# Side-chain replacements in an antibody Fv against a Bifidobacterium toxin

The target, a Bifidobacterium toxin: MRFAPSAFRHGYTRQEAIYAIAHSVGDDQQGDDPEVRIYVGHPRAGSLDDDWLEVGCRERTHEVVIFHVMRLSDNWSYLLCQDREEKS

The starting Fv: VH: QVQLVQSGAEVKKPGASVKVSCKASGYTFTNYLISWVRQAPGQGIEWMGWIIPDDGETNYAQKVQGRVTMTTDRSTSTAYMDLRSLRSDDTAVYYCARSRYIFLLGILFLWAMDVWGQGTTVTVSS VL: DVVMTQSPLSLPVTLGQPASISCRSSQSLVDDFGVIALNWFQQRPGQSPRRLIYKVSIRSSGVPDRFSGSGSGTDFTLKISRVEAEDVGFYYCMQDLTTPHTFGGGTKVEIK

Backbone model:
């Protein structure tokens, strides 16, 4: 597992990104790229209810590259909803 | 539509082998591992193992170790479970199921068995 | 191997009433990330299993909100707030913390 330099643009730590992936409440493929996935989760145990991160990963069988970590945007807020669209 | 479609029912004698297929469609086959489980008549569910299609890595339950081989064909998005030296207590419905996985800090991390095949009945009788 | 123990084995319920199914593991199901590796499956008569809940409390896509999961370390509960006719069948808990992955013995839910 690796972190691209872009993962640090918004000042989040490695531990916050890993926690958000492992405890994610939603995730989806980014567009038509089957290797890129966005996870939505809290940055740590005991986070405030509205403290959400979006974490972007490029995923291969034995390697995950985290390239994006920021506060949840409107584009990905649907991943908090129970009615999220299923992807192939 | 995400689907796992398994091969048809099999009737076998003790000592024979069976190979069950599980054809995947509607998703990227190499992003998921395939688990195999079985359910004897009127019984609970028993895990047999999994295979990672991308590199062929397997993990088998001790109870079937030495008698089972799991393989995949990525060109047809199909997983196979081959069980040899069949016994009457191998009579069961066999299921494949997919699990999404990543290696998080080098540790296999799963979202287990979100989609299941329809099942394949294998009957072993003399 | 992690032993998963379910109770009750049989749960007759009146339509529209709540149902509660218990599952206990022989060891903690908390992984290295603090995630609890406990899942719930439904098997309707004549059908393959369907995942309802993963990681204790997260509903799978398309699962009605009348299903909820809770629990900690070794003690887990699946609740159906108002049982419907389509909820008849068997329910299984399963741990995926360590191999072999192991299932509970099942709970049969039926309308009385």
């Amino acid at each position: 597992m690796r972190f691209a330099p872009s993962a640090f643009r918004h000042g989040y730590t490695r531990q916050e990104a890993i926690y958000a992936i492992a405890h994610s409440v939603g995730d989806d493929q980014q567009g038509d790229d089957p290797e890129v996935r966005i996870y939505v989760g809290h940055p740590r145990a005991g986070s405030l209810d509205d403290d959400w991160l979006e974490v972007g990963c490029r995923e291969r069988t034995h390697e995950v590259v985290i390239f994006h970590v920021m506060r949840l945007s409107d584009n990905w807020s649907y991943l908090l909803c129970q009615d999220r669209e299923e992807k192939s | 539509q995400v689907q796992l479609v398994q091969s048809g029912a099999e009737v076998k004698k003790p000592g024979a082998s069976v190979k069950v297929s599980c054809k995947a469609s509607g998703y990227t086959f190499t992003n998921y591992l395939i688990s195999w489980v079985r359910q004897a008549p009127g019984q609970g569910i028993e895990w047999m193992g999994w295979i990672i299609p991308d590199d062929g890595e397997t993990n088998y339950a001790q109870k079937v170790q030495g008698r089972v081989t799991m393989t995949t064909d990525r060109s047809t998005s199909t997983a196979y479970m081959d069980l040899r030296s069949l016994r009457s207590d191998d009579t069961a419905v066999y299921y494949c199921a997919r699990s999404r996985y990543i290696f998080l800090l080098g540790i296999l991390f799963l979202w287990a068995m979100d989609v299941w095949g329809q099942g394949t009945t294998v009957t072993v009788s003399s | 191997d992690v032993v998963m123990t379910q109770s009750p084995l049989s749960l007759p319920v009146t339509l529209g009433q709540p149902a509660s199914i218990s599952c206990r593991s022989s060891q903690s199901l908390v992984d290295d990330f603090g995630v609890i590796a406990l899942n719930w499956f439904q098997q309707r008569p004549g059908q393959s299993p369907r995942r309802l809940i993963y990681k204790v409390s997260i509903r799978s896509s398309g699962v009605p909100d009348r299903f909820s999961g809770s629990g900690s370390g070794t003690d887990f509960t699946l609740k159906i707030s108002r049982v419907e006719a389509e909820d008849v069948g068997f329910y299984y808990c399963m741990q995926d913390l360590t191999t072999p992955h192991t299932f509970g013995g099942g709970t049969k839910v039926e309308i009385k």

On one side of the site, a target helix presents I18, A22 and H23 to heavy L104, L105 and F109 and light F33 and V35. In the middle, heavy R100 meets strands bearing D27, R37, Y39 and E59. Beyond them, heavy D54 and D55 hydrogen-bond to loop residues T61 and H62.

Binder residues are marked heavy or light, and the rest are the target's. Numbering is sequential along each chain. All structures and outcomes here are computed predictions, untested by experiment. The starting design is the first reference.

## Round 1: light V35→I / light R59→K

Light V35 rests against A22 and H23, and light R59 hydrogen-bonds to Q82. With both replacements, predicted binding is greatly reduced. Isoleucine keeps the same partners, but lysine makes no lasting contact, so the missing Q82 bond may contribute.

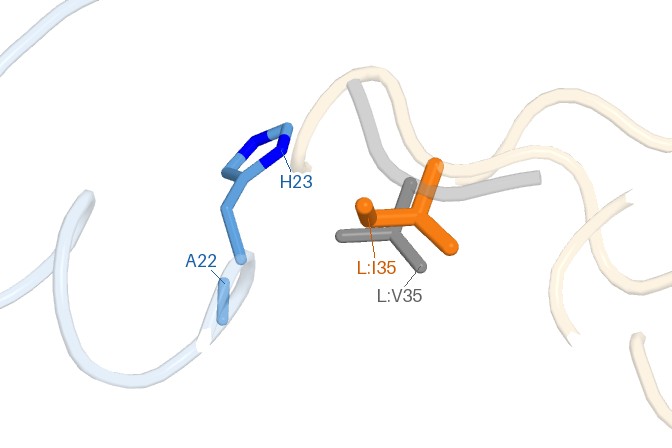
Light V35→I beside A22 and H23, with the old side chain gray, the new one orange and target residues blue. These views use one predicted model apiece and draw its polar contacts as dashes; the description keeps to bonds found in a majority of the models.

## Round 2: light F33→W / light G34→R

In CDR-L1, light F33 covers I18 and A22 while its backbone bonds to H23, which light G34 grazes. The variant is expected to be a much weaker binder. Tryptophan lies against Q15 and I18 without the H23 bond, and arginine only skims the helix. The added bulk may unseat this loop.

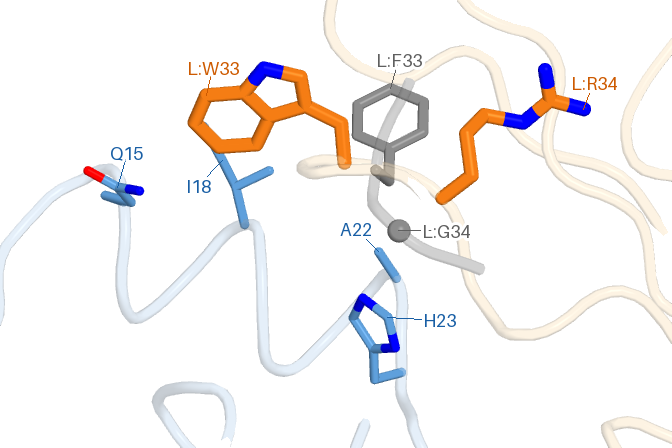
Light F33→W / light G34→R with Q15, I18, A22 and H23.

## Round 3: heavy D54→H / heavy R100→F

Heavy D54 bonds to T61. Heavy R100 forms salt bridges with D27 and E59, bonds to Y39 and lies against the like-charged R37. Predicted binding falls sharply, and the variant cannot be placed reliably. Phenylalanine cannot pair with the acids, a plausible cause, though the histidine may also matter.

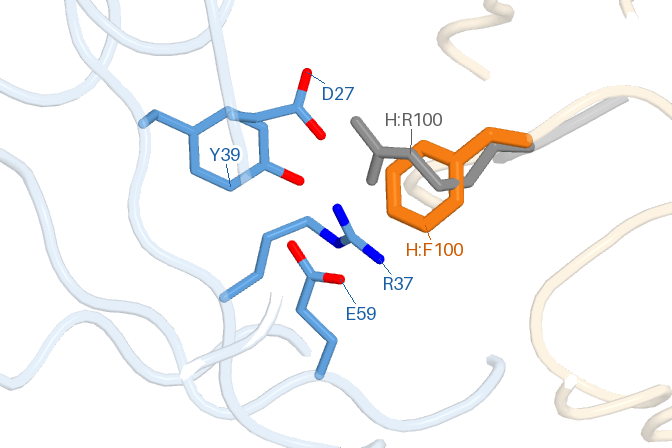
Heavy R100→F overlaid on the reference pose, with D27, R37, Y39 and E59.

## Round 4: heavy Y101→R / light V35→I

Heavy Y101, in CDR-H3, hydrogen-bonds to T61, and light V35 touches A22 and H23. A much weaker binder is predicted. Arginine only brushes E59 and T61, while isoleucine keeps valine's partners. Light V35→I also appears in round 1, so either replacement could be responsible.

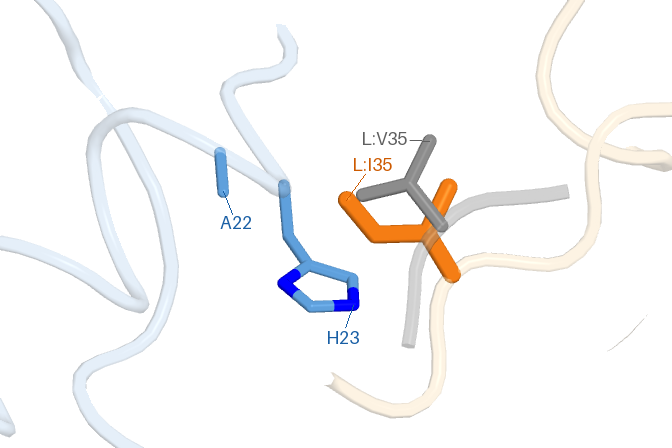
Light V35→I against A22 and H23.

## Round 5: heavy I52→T / light V35→M

Heavy I52, in CDR-H2, just reaches T61, while light V35 sits on the helix. Predicted binding is strongly reduced. No dependable pose emerges, so contacts cannot explain the loss.

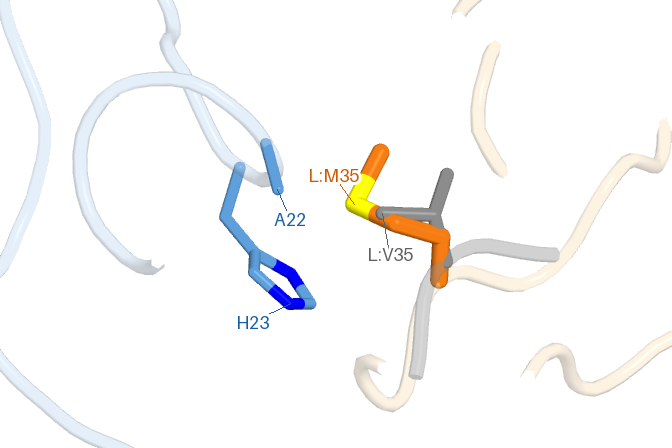
Light V35→M near A22 and H23.

## Round 6: heavy F103→H / heavy F109→W

These CDR-H3 rings lean on H62 and A22, respectively. The pair is expected to bind far more weakly. Histidine adds a bond to the T61 backbone and tryptophan reaches I21, but heavy L104 loses I18 and A22, and light F33 loses A22. The larger ring may crowd its neighbours off the helix.

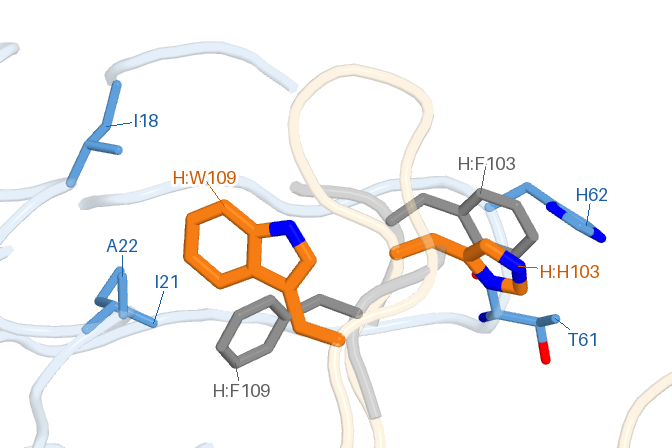
Heavy F103→H / heavy F109→W with I18, I21, A22, T61 and H62.

## Round 7: heavy Y27→M / light K55→D

Heavy Y27 has no stable target contact, and light K55 only grazes A22. Predicted binding drops steeply, leaving the pose uncertain. Direct contacts say little here, though altered loop support or the charge reversal could be involved.

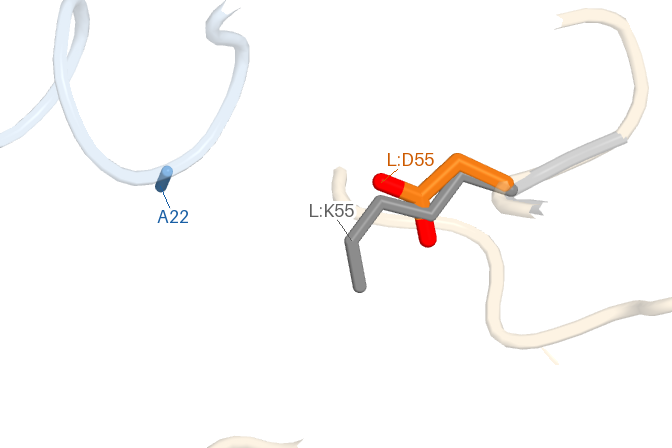
Light K55→D overlaid on the reference pose, near A22.

## Round 8: heavy N31→G / heavy F109→W

Heavy N31, in CDR-H1, bonds to the P34 backbone, and heavy F109 contacts A22. The result is a large reduction in predicted binding. Tryptophan stays on A22, but glycine loses contact and the pose moves, separating heavy D55 from H62. Heavy L104 again leaves I18, which casts suspicion on the tryptophan without isolating it.

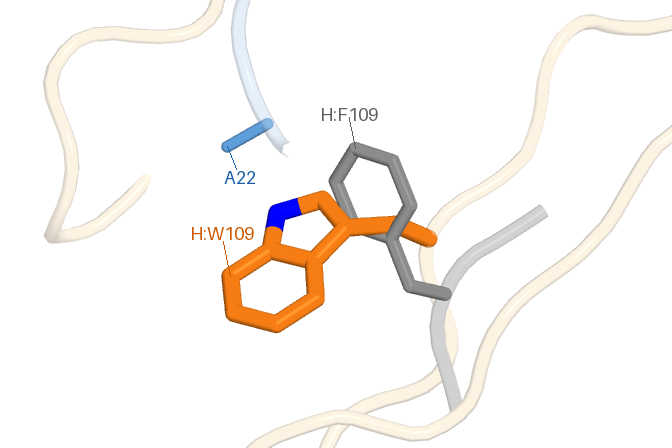
Heavy F109→W beside A22.

## Round 9: heavy Y101→I / light Y54→F

Heavy Y101 bonds to T61, whereas framework residue light Y54 has no consistent partner. This variant is expected to be a much weaker binder. Isoleucine merely skims E59, and phenylalanine S24 and V25. Heavy R100 loses its packing with Y39, and heavy L104 with I18 and A22, suggesting that CDR-H3 settles differently.

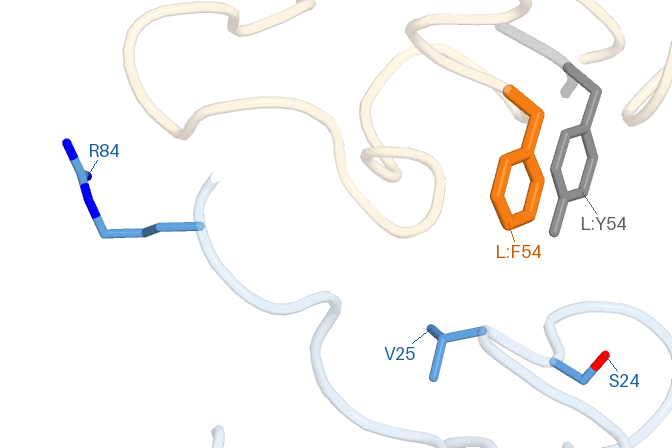
Light Y54→F with S24, V25 and R84.

## Round 10: heavy L104→Y / light G34→H

Heavy L104 nestles among M1, I18 and A22, and light G34 lies at the edge of H23. Predicted binding is greatly reduced. The placement is unreliable, but both replacements add bulk near the helix, where room may be limited.

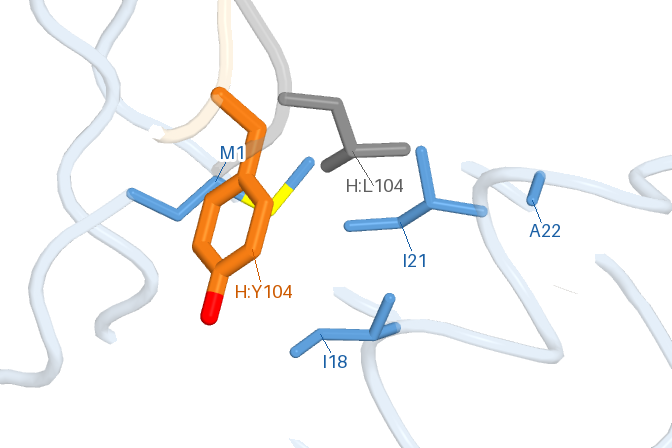
Heavy L104→Y with M1, I18, I21 and A22.

## Round 11: heavy F103→S / heavy F109→I

The original rings cover H62 and A22. Predicted binding is reduced, though less than in round 6. Isoleucine holds A22, while serine gives up H62 and hardly reaches T61 and V64. Smaller side chains probably bury less surface.

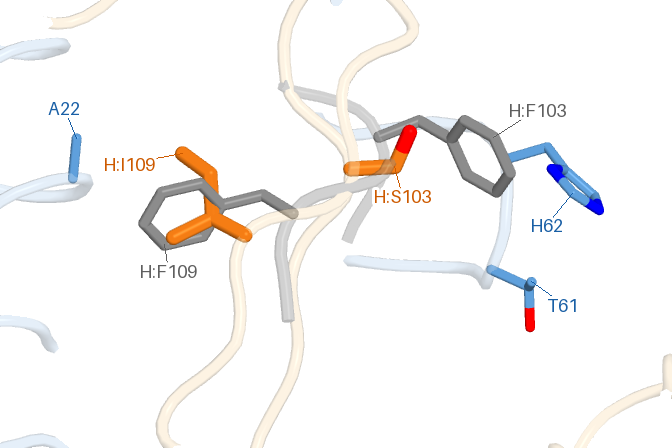
Heavy F103→S / heavy F109→I with A22, T61 and H62.

## Round 12: heavy G26→M / heavy Y101→F

Heavy G26 makes no lasting contact, and heavy Y101 hydrogen-bonds to T61. Predicted binding is improved, and both replacements enter the reference.

Phenylalanine now lies against T61, so the hydrogen bond appears dispensable. Alongside the arginine and isoleucine variants, this suggests that the ring is what counts. Methionine has no steady partner, but an indirect contribution remains possible.

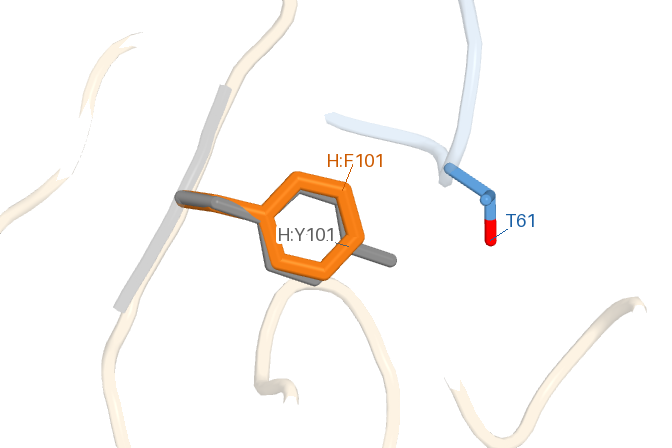
Heavy Y101→F beside T61.

## Round 13: heavy R100→I / heavy L104→T

In the new reference, heavy R100 still bridges D27 and E59, and heavy L104 touches I18 and A22. A far weaker binder is expected, with no trustworthy pose. Removing the charge while shrinking a hydrophobic side chain probably weakens the hold on both strands and helix.

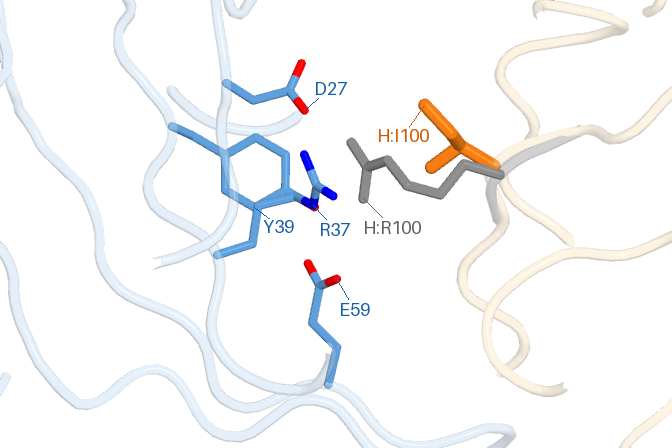
Heavy R100→I overlaid on the reference pose, with D27, R37, Y39 and E59.

## Round 14: heavy N31→Y / heavy I102→Y

Heavy N31 has no stable contact in this reference, while heavy I102 fits against E59 and V64. Predicted binding is sharply reduced. Tyrosine may be too large for the isoleucine's niche, but the uncertain pose leaves that a guess.

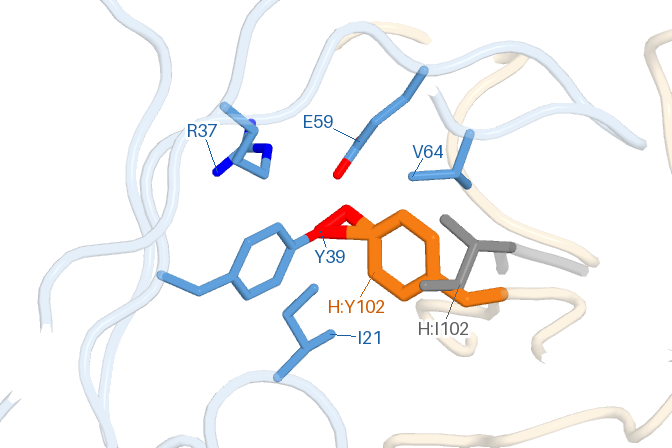
Heavy I102→Y among I21, R37, Y39, E59 and V64.

## Round 15: light A37→Q / light I58→L

Light A37 has no regular target partner, and light I58, in CDR-L2, brushes S24. The variant is expected to be a stronger binder and becomes the reference.

Leucine settles against V25, perhaps because branching farther from the backbone suits that hydrophobic neighbour. Glutamine makes no steady contact, although it could help shape CDR-L1.

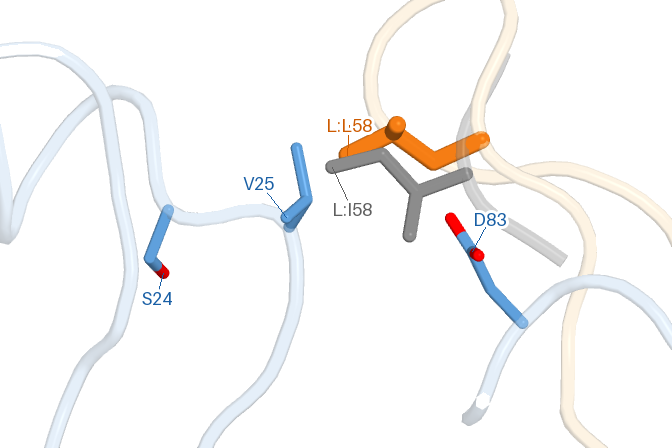
Light I58→L with S24, V25 and D83.

## Round 16: heavy L104→I / light V35→T

Heavy L104 now contacts I18, I21 and A22, and light V35 still meets A22 and H23. Predicted binding is reduced, so the reference stands. Threonine keeps valine's partners, but isoleucine trades the helix for M1. Side-chain shape seems to matter even at equal size, though threonine's polarity may also cost something.

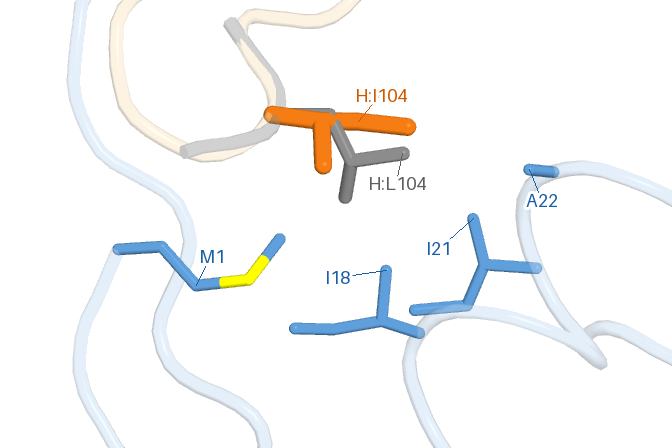
Heavy L104→I with M1, I18, I21 and A22.

## The resulting design

The best design carries heavy G26→M / heavy Y101→F / light A37→Q / light I58→L. Its interface is confidently modelled, and predicted binding is greatly improved over the start.

Its sequence: VH: QVQLVQSGAEVKKPGASVKVSCKASMYTFTNYLISWVRQAPGQGIEWMGWIIPDDGETNYAQKVQGRVTMTTDRSTSTAYMDLRSLRSDDTAVYYCARSRFIFLLGILFLWAMDVWGQGTTVTVSS VL: DVVMTQSPLSLPVTLGQPASISCRSSQSLVDDFGVIQLNWFQQRPGQSPRRLIYKVSLRSSGVPDRFSGSGSGTDFTLKISRVEAEDVGFYYCMQDLTTPHTFGGGTKVEIK

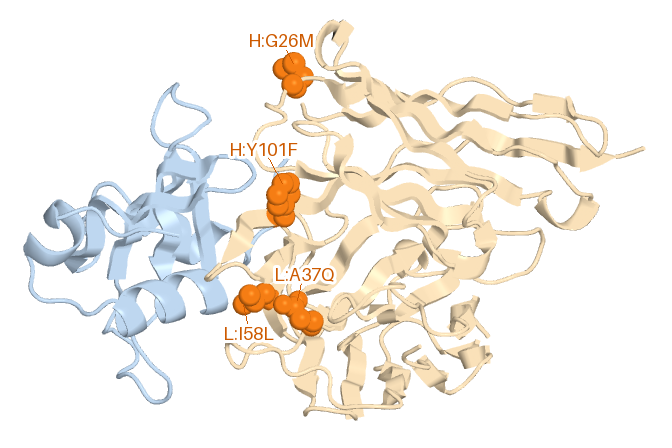
The final complex, with the target pale blue, the binder pale orange and the replaced side chains as orange spheres.

## What this target wants

The predictions favor a largely hydrophobic CDR-H3 with a positive charge, heavy R100, facing D27 and E59. At T61 and H62, they favor phenylalanines at heavy 101 and 103, alongside hydrogen bonds from heavy D54 and D55. Nearby, heavy I102 supplies aliphatic contact with V64.

The helix appears best served by leucine at heavy 104, phenylalanines at heavy 109 and light 33, and small residues at light 34 and 35. Leucine at light 58 extends the packing to V25. Heavy L105 and W111 also sit in the interface but are never varied.

Because every replacement comes paired with another, these preferences are inferences. The predictions argue against removing the central arginine, adding bulk around the helix, stripping the CDR-H3 rings, or assuming that a residue with little target contact is free to change.